# Side-chain preferences of a nanobody designed against the HigA antitoxin

## The covered surface

The binder covered a mostly helical, largely nonpolar patch on a HigA family addiction module antitoxin from Pseudomonadota. Leucines and aromatic rings made up much of this surface, with loops and a few polar side chains at its margins. All structures and outcomes described here were predicted by a model, and none was tested experimentally.

Target sequence: MRTITRNAGIRQHNPPHPGEVLAGLWMGPLGLTVTAVADALGVSRKTVSKIVNGGGAITPEMAMRLELAFGASAQSWLGHQSAYDLWQVEQERARLAKQVQRIPQAA

Starting nanobody: QVQLVESGGGLVQAGGSLRLSCAASGITSSLDLMAWYRQDPGKQRALVARITSVGLTGYDDSVKGRFTISRDNAKNTVHLQMNSLKPEDTAVYYCNAFDFDPYREYWGQGTQVTVSS

Residues are numbered sequentially along each chain, not by an antibody convention. At the start, the binder's CDR1 met the target's Leu25, Trp26 and Ala72, while CDR2 lay over Pro29, Leu30 and Phe70. CDR3 reached the target's Val21, Ser76, Trp77 and His80. Each trial altered the current lead, the best design up to that point, and was compared with it.

## CDR1 and CDR2 around the target's Leu30 and Phe70

The first trial, Leu56Tyr in CDR2, ranked far worse. The binder's leucine had rested against the target's Leu30 and Phe70, and with tyrosine the model could no longer place the binder reliably. A longer, rigid ring with a polar tip probably suited this nonpolar spot poorly.

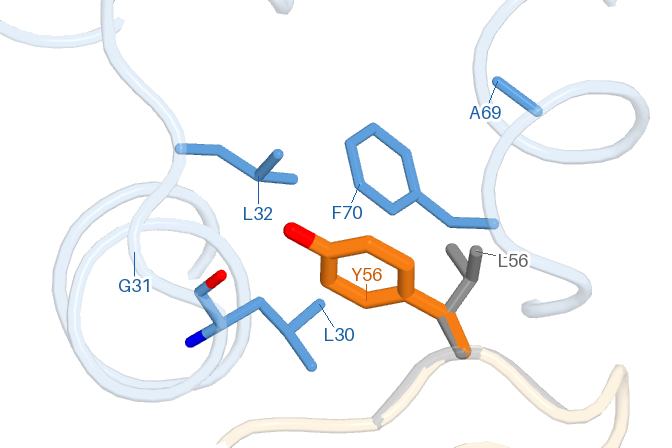
Leu56Tyr is overlaid on the earlier pose near the target's Leu30 and Phe70, with the old side chain gray, the new one orange and target residues blue. In every panel, a dashed line is a polar contact in that particular model; the description keeps to bonds found in a majority of the models.

The paired substitutions Ser30Arg/Arg50Met gave stronger predicted binding. In CDR1, Ser30 had made no stable contact, whereas arginine just reached the target's Gly71. In CDR2, Arg50 had hydrogen-bonded to the backbone of the target's Leu25 and leaned on Pro29. Methionine gave up that bond but lay against both Pro29 and Leu30, plausibly a better match for a nonpolar surface. Neither substitution was tried alone, so the credit could not be divided, and both entered the current lead.

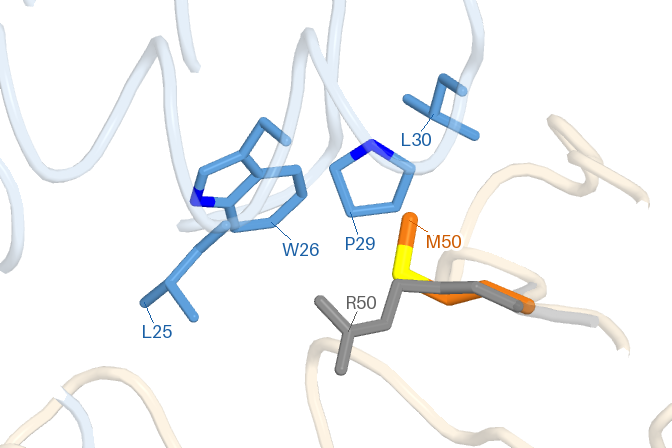
Arg50Met is shown beside the target's Leu25, Trp26, Pro29 and Leu30.

With Ser53Glu, the nanobody was far less likely to bind, by the model. This CDR2 serine had only grazed the target's Phe70 and Gly71, yet the variant had no dependable binding position. Glutamate may have been too large, or its charge poorly accommodated beside a ring and backbone carbonyls.

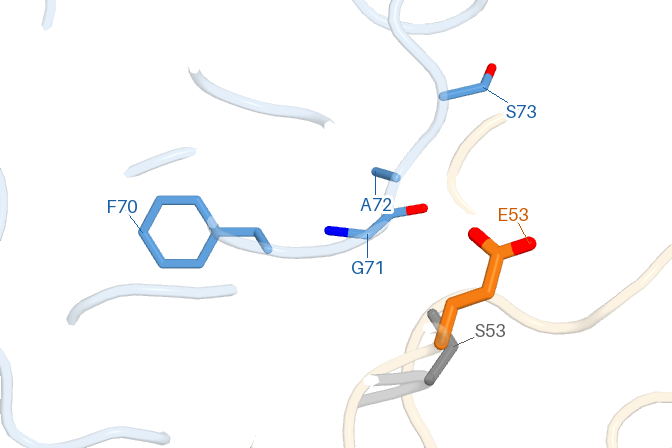
Ser53Glu is shown near the target's Phe70, Gly71 and Ala72.

Asp32Trp, in CDR1, brought a large predicted loss. The aspartate had sat against the target's Trp26 and Ala72, and replacing it left the arrangement of the complex uncertain. Although an indole might seem a natural partner for those residues, something about the aspartate's size or polarity appeared to matter more.

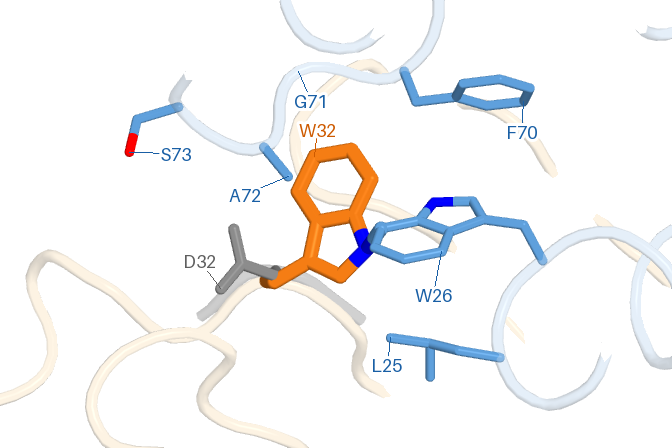
Asp32Trp is shown with the target's Trp26, Ala72 and their neighbours.

Predicted binding was much weaker after Val54Ser. The CDR2 valine had covered the target's Phe70 and Gly71, and the serine variant did not settle into a credible complex. Exchanging a branched hydrocarbon for a small hydroxyl-bearing group presumably removed useful hydrophobic burial at the phenyl ring.

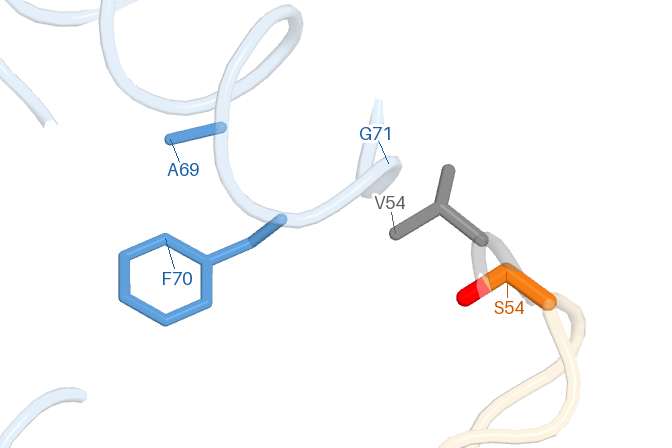
Val54Ser is shown next to the target's Ala69, Phe70 and Gly71.

## The CDR3 aromatics and the neighbouring loops

Phe100Ser, in CDR3, was predicted to destabilize the complex severely. The phenylalanine had nestled among the target's Val21, Trp26, Ala72, Ser76, Trp77 and His80, with its backbone hydrogen-bonded to His80. With serine, no trustworthy placement emerged. Serine could in principle make the same backbone bond, so the likelier cause was the emptying of a largely hydrophobic pocket.

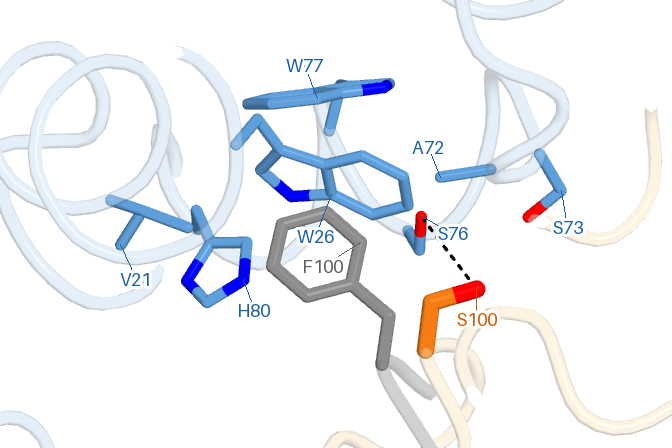
Phe100Ser is shown among the target's Val21, Trp26, Trp77 and His80.

The next trial, Asp32Thr, ranked far below the current lead. The fit against the target's Trp26 and Ala72 again gave way to an uncertain complex. Because threonine is close to aspartate in size, excess bulk could not be the whole explanation at this position.

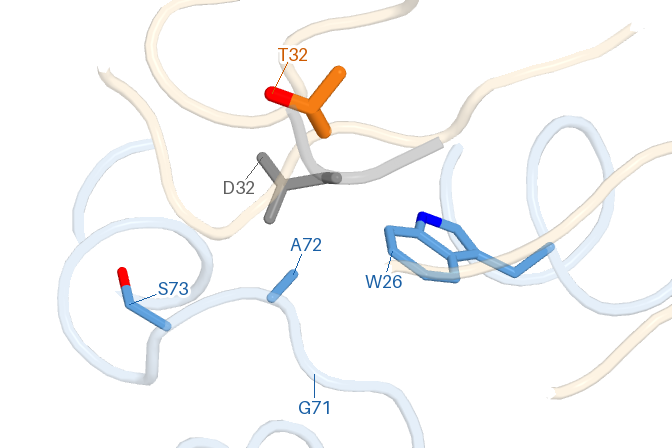
Asp32Thr is superimposed on the earlier pose beside the target's Trp26 and Ala72.

Tyr103Trp, in CDR3, weakened predicted binding. The tyrosine had contacted the target's Leu25 and His80, and tryptophan kept both while adding Pro16 and Val21. Elsewhere, however, the binder's Val54 came away from the target's Phe70. The larger ring may have shifted the nanobody, gaining local contact at the expense of the CDR2 side.

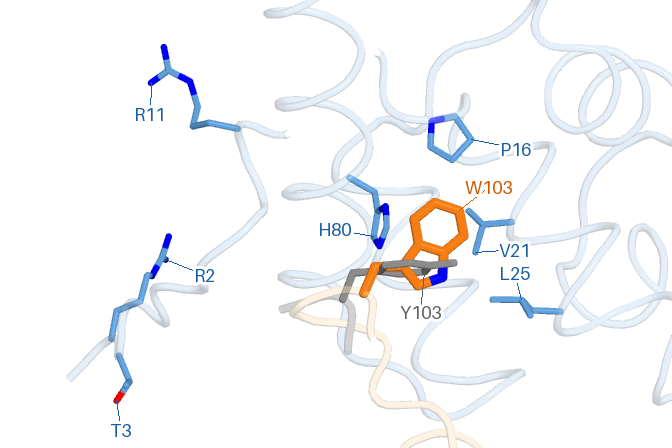
Tyr103Trp is shown near the target's Pro16, Val21, Leu25 and His80.

Thr52Ala made binding far less likely, by the model. This CDR2 threonine had fitted against the target's Trp26 and Leu30, and the model was unsure where the alanine variant would sit. The shorter side chain may have left a gap, or removed a hydroxyl that supported the loop's shape.

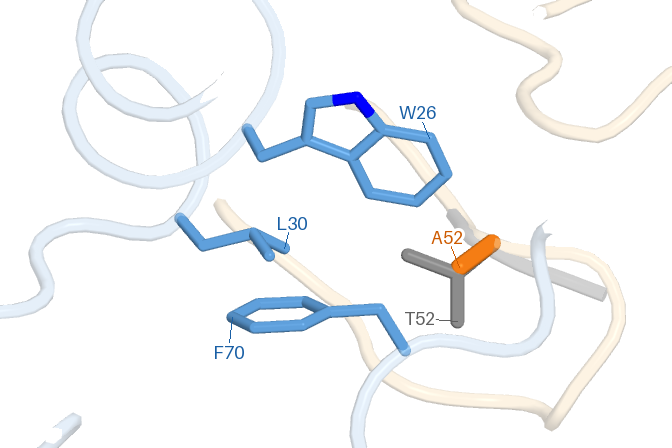
Thr52Ala is laid over the earlier pose with the target's Trp26, Leu30 and Phe70.

Tyr59Leu left predicted binding essentially unchanged. The CDR2 tyrosine had only brushed the target's Pro29, and leucine made no lasting contact. So peripheral a ring apparently contributed little, and the current lead kept its tyrosine.

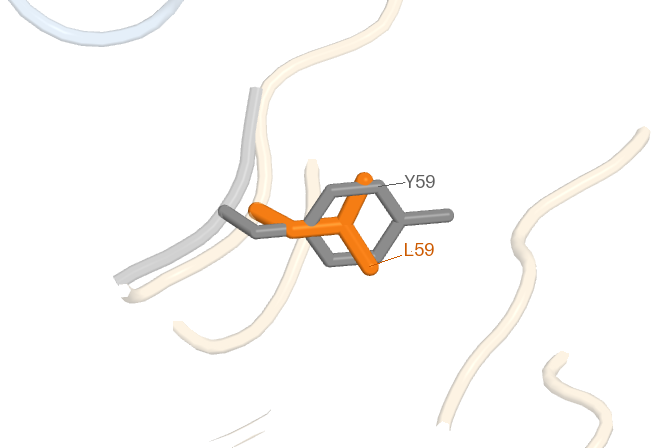
Tyr59Leu is shown with no target residue close enough to be drawn.

For Asp32Glu, the predicted loss was large. Glutamate still lay against the target's Trp26 and Ala72, and the binder's Tyr103 picked up the target's Gln12, but Val54 lost its hold on Phe70. Keeping the negative charge was therefore insufficient. The extra methylene may have disturbed how the binder was seated.

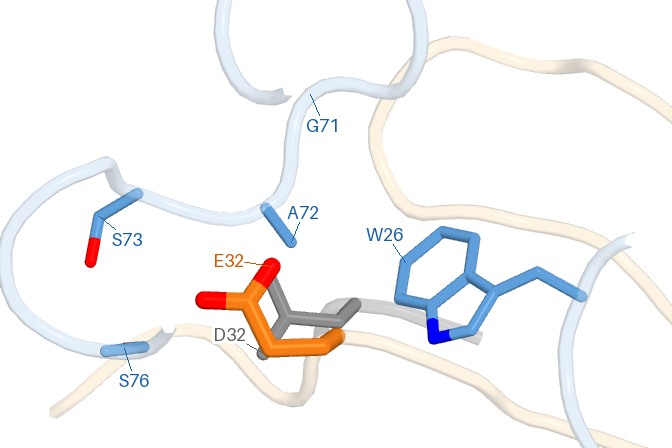
Asp32Glu is shown beside the target's Trp26, Ala72 and Ser76.

## CDR3 and the edges of the site

Glu105Arg, in CDR3, ranked better. The glutamate had no persistent target contact, and arginine only skimmed the target's Leu25. Elsewhere, the binder's Phe98 gained contact with the target's Trp26 and Tyr103 with Val21, while Thr52 drew back from Trp26. The benefit may have come indirectly, through a resettling of CDR3 on the nonpolar surface. Arg105 was carried forward in the current lead.

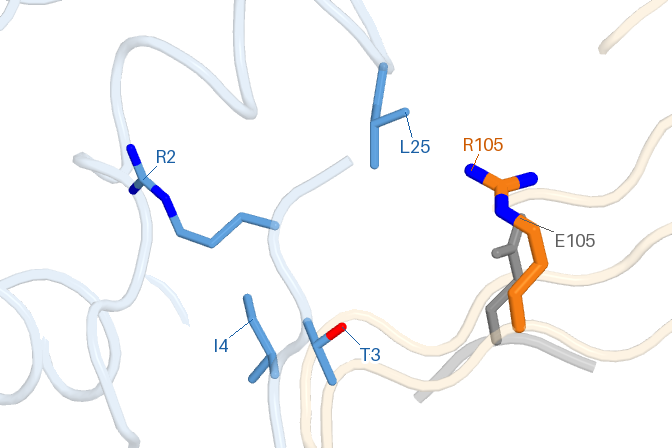
Glu105Arg is shown near the target's Arg2, Thr3, Ile4 and Leu25.

Asp101Glu was predicted to destabilize the complex. The CDR3 aspartate had lain lightly against the target's Ser76 and His80, whereas glutamate pressed more fully on Ser76 alone. With the charge unchanged, the added length was the likely liability, although the contacts gave little further explanation.

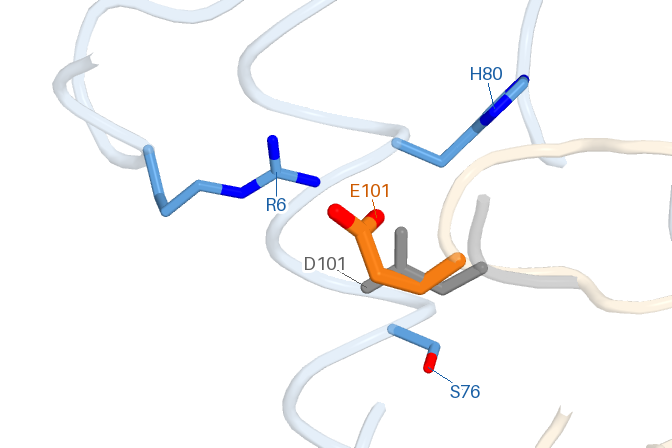
Asp101Glu is shown with the target's Arg6, Ser76 and His80.

At the same position, Asp101Tyr ranked far worse. The ring lay on the target's Ser76 and Gly79, and the binder's Phe98 and Tyr103 gained contact with the target's Val21 and Pro16, respectively. Across the interface, however, the binder's Thr52 left the target's Leu30, and Val54 left Phe70. A bulky residue here seemed to tip the nanobody toward CDR3 and lift CDR2.

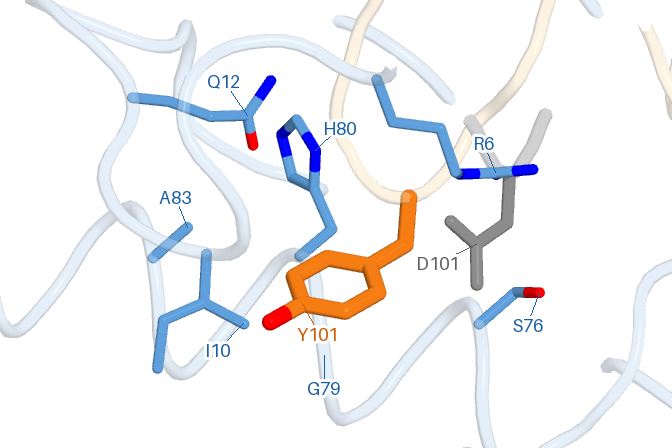
Asp101Tyr is shown near the target's Ser76, Gly79 and His80.

Pro102Arg, also in CDR3, produced a predicted gain. The proline's backbone had hydrogen-bonded to the target's Arg6, while the new arginine had no consistent partner. Its neighbours engaged more closely instead: Asp101 formed a hydrogen bond to the target's Ser76 and a backbone hydrogen bond to His80, and Tyr103 reached Pro16, although Phe98 lost Trp26. Removing proline's constraint may have let the loop adopt a better-fitting shape. This variant became the current lead.

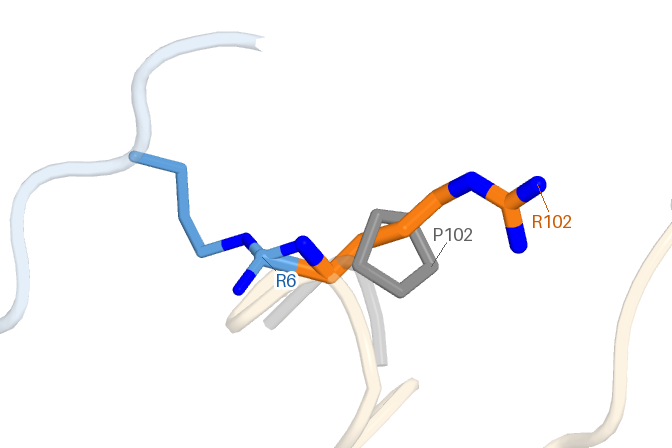
Pro102Arg is shown next to the target's Arg6.

Arg102Lys ranked about level with the current lead. Neither side chain held on to the target, consistent with the earlier gain arising from loop shape or general positive charge rather than from arginine specifically. A hydrogen bond that the binder's Arg30 had by then formed to the backbone of the target's Gly71 disappeared without evident cost. Arg102 was retained.

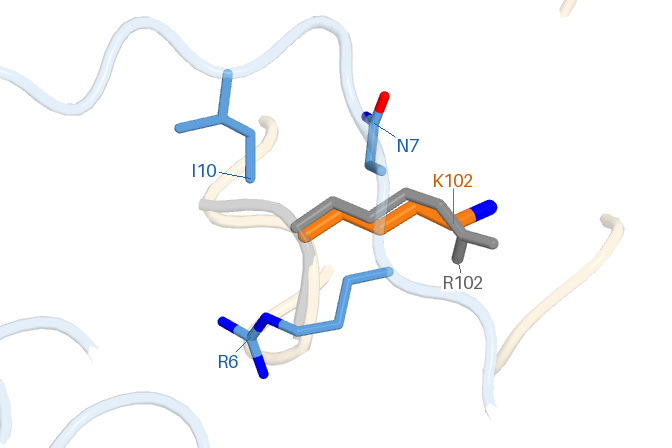
Arg102Lys is shown near the target's Arg6, Asn7 and Ile10.

In CDR1, Asp32Gly made predicted binding far weaker. The aspartate now made only slight contact with the target's Trp26 and Ala72, yet without it the model found no convincing complex. The contacts alone did not explain this sensitivity. Since tryptophan, threonine and glutamate had also fared badly, aspartate's particular length and polarity may have helped organize the binder's own loops.

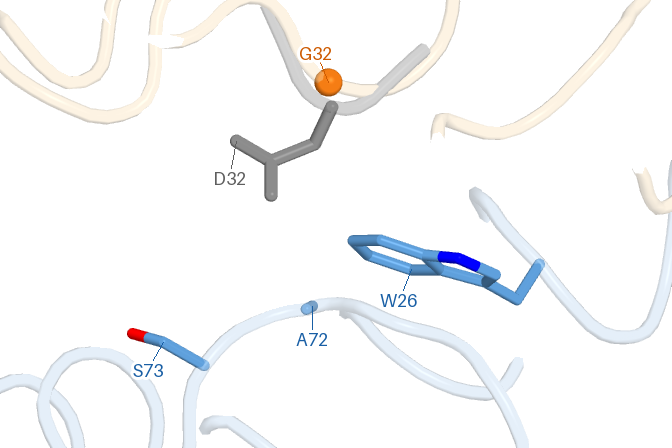
Asp32Gly is placed on the earlier pose beside the target's Trp26, Ala72 and Ser73.

Asp101Asn made no appreciable difference to predicted binding. Asparagine preserved the hydrogen bond to the target's Ser76, though the close fit against that residue and the backbone bond to His80 lapsed. Together with the glutamate and tyrosine results, this suggested that a short polar side chain mattered more than negative charge. The current lead kept Asp101.

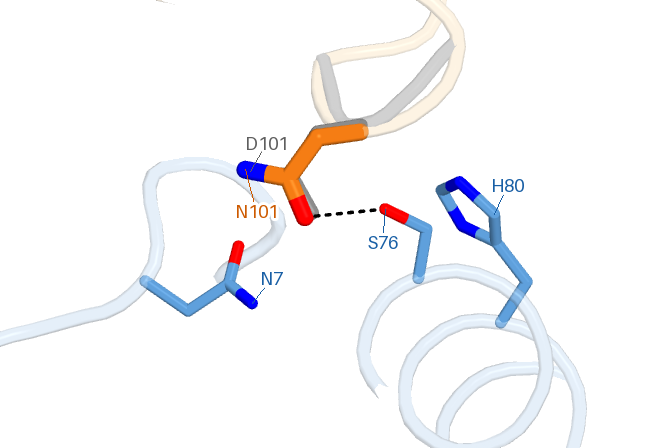
Asp101Asn is shown with the target's Asn7, Ser76 and His80.

## The assembled interface

The best design overall carried Ser30Arg/Arg50Met/Pro102Arg/Glu105Arg. It ranked far better than the starting nanobody, and its interface was predicted with confidence.

Final nanobody: QVQLVESGGGLVQAGGSLRLSCAASGITSRLDLMAWYRQDPGKQRALVAMITSVGLTGYDDSVKGRFTISRDNAKNTVHLQMNSLKPEDTAVYYCNAFDFDRYRRYWGQGTQVTVSS

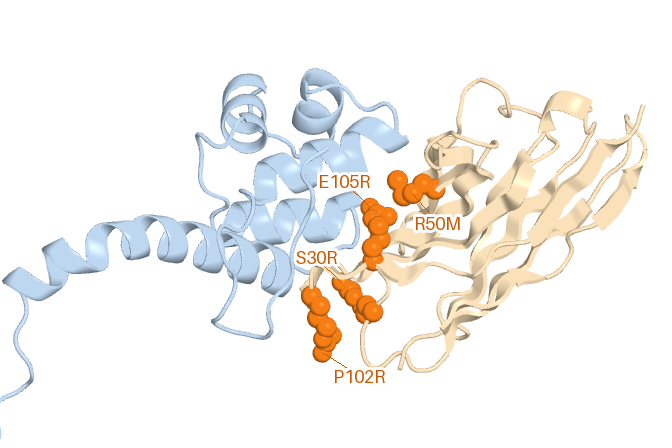
The final complex is shown with the target pale blue, the binder pale orange and the side chains that differ from the start as orange spheres.

## What the target wanted from a binder

The predictions favored close hydrophobic contact on both sides of the site. On one side, the binder's Phe100 filled the pocket lined by the target's Val21, Trp26, Trp77 and His80, with Tyr103 alongside. On the other, the binder's Thr52, Val54 and Leu56 provided compact, branched side chains for the target's Leu30 and Phe70. Met50 covered the target's Pro29 and Leu30, though its benefit was seen only together with Arg30. The binder's Leu33, Leu47 and Phe98 added nonpolar contacts but were never varied.

Among the polar binder positions, the predictions favored aspartate at 32, serine over glutamate at 53, and a short hydrogen-bonding residue, aspartate or asparagine, at 101. They preferred arginine or lysine to proline at 102, and arginine to glutamate at 105, apparently through indirect effects. Position 59 tolerated leucine in place of tyrosine.

The changes to avoid, by these predictions, were shrinking binder positions 52, 54 or 100, enlarging 53, 56, 101 or 103, and replacing Asp32. Added contact around CDR3 did not pay in any variant where the binder's Val54 lost the target's Phe70, so the model favored designs that kept both sides of the site engaged.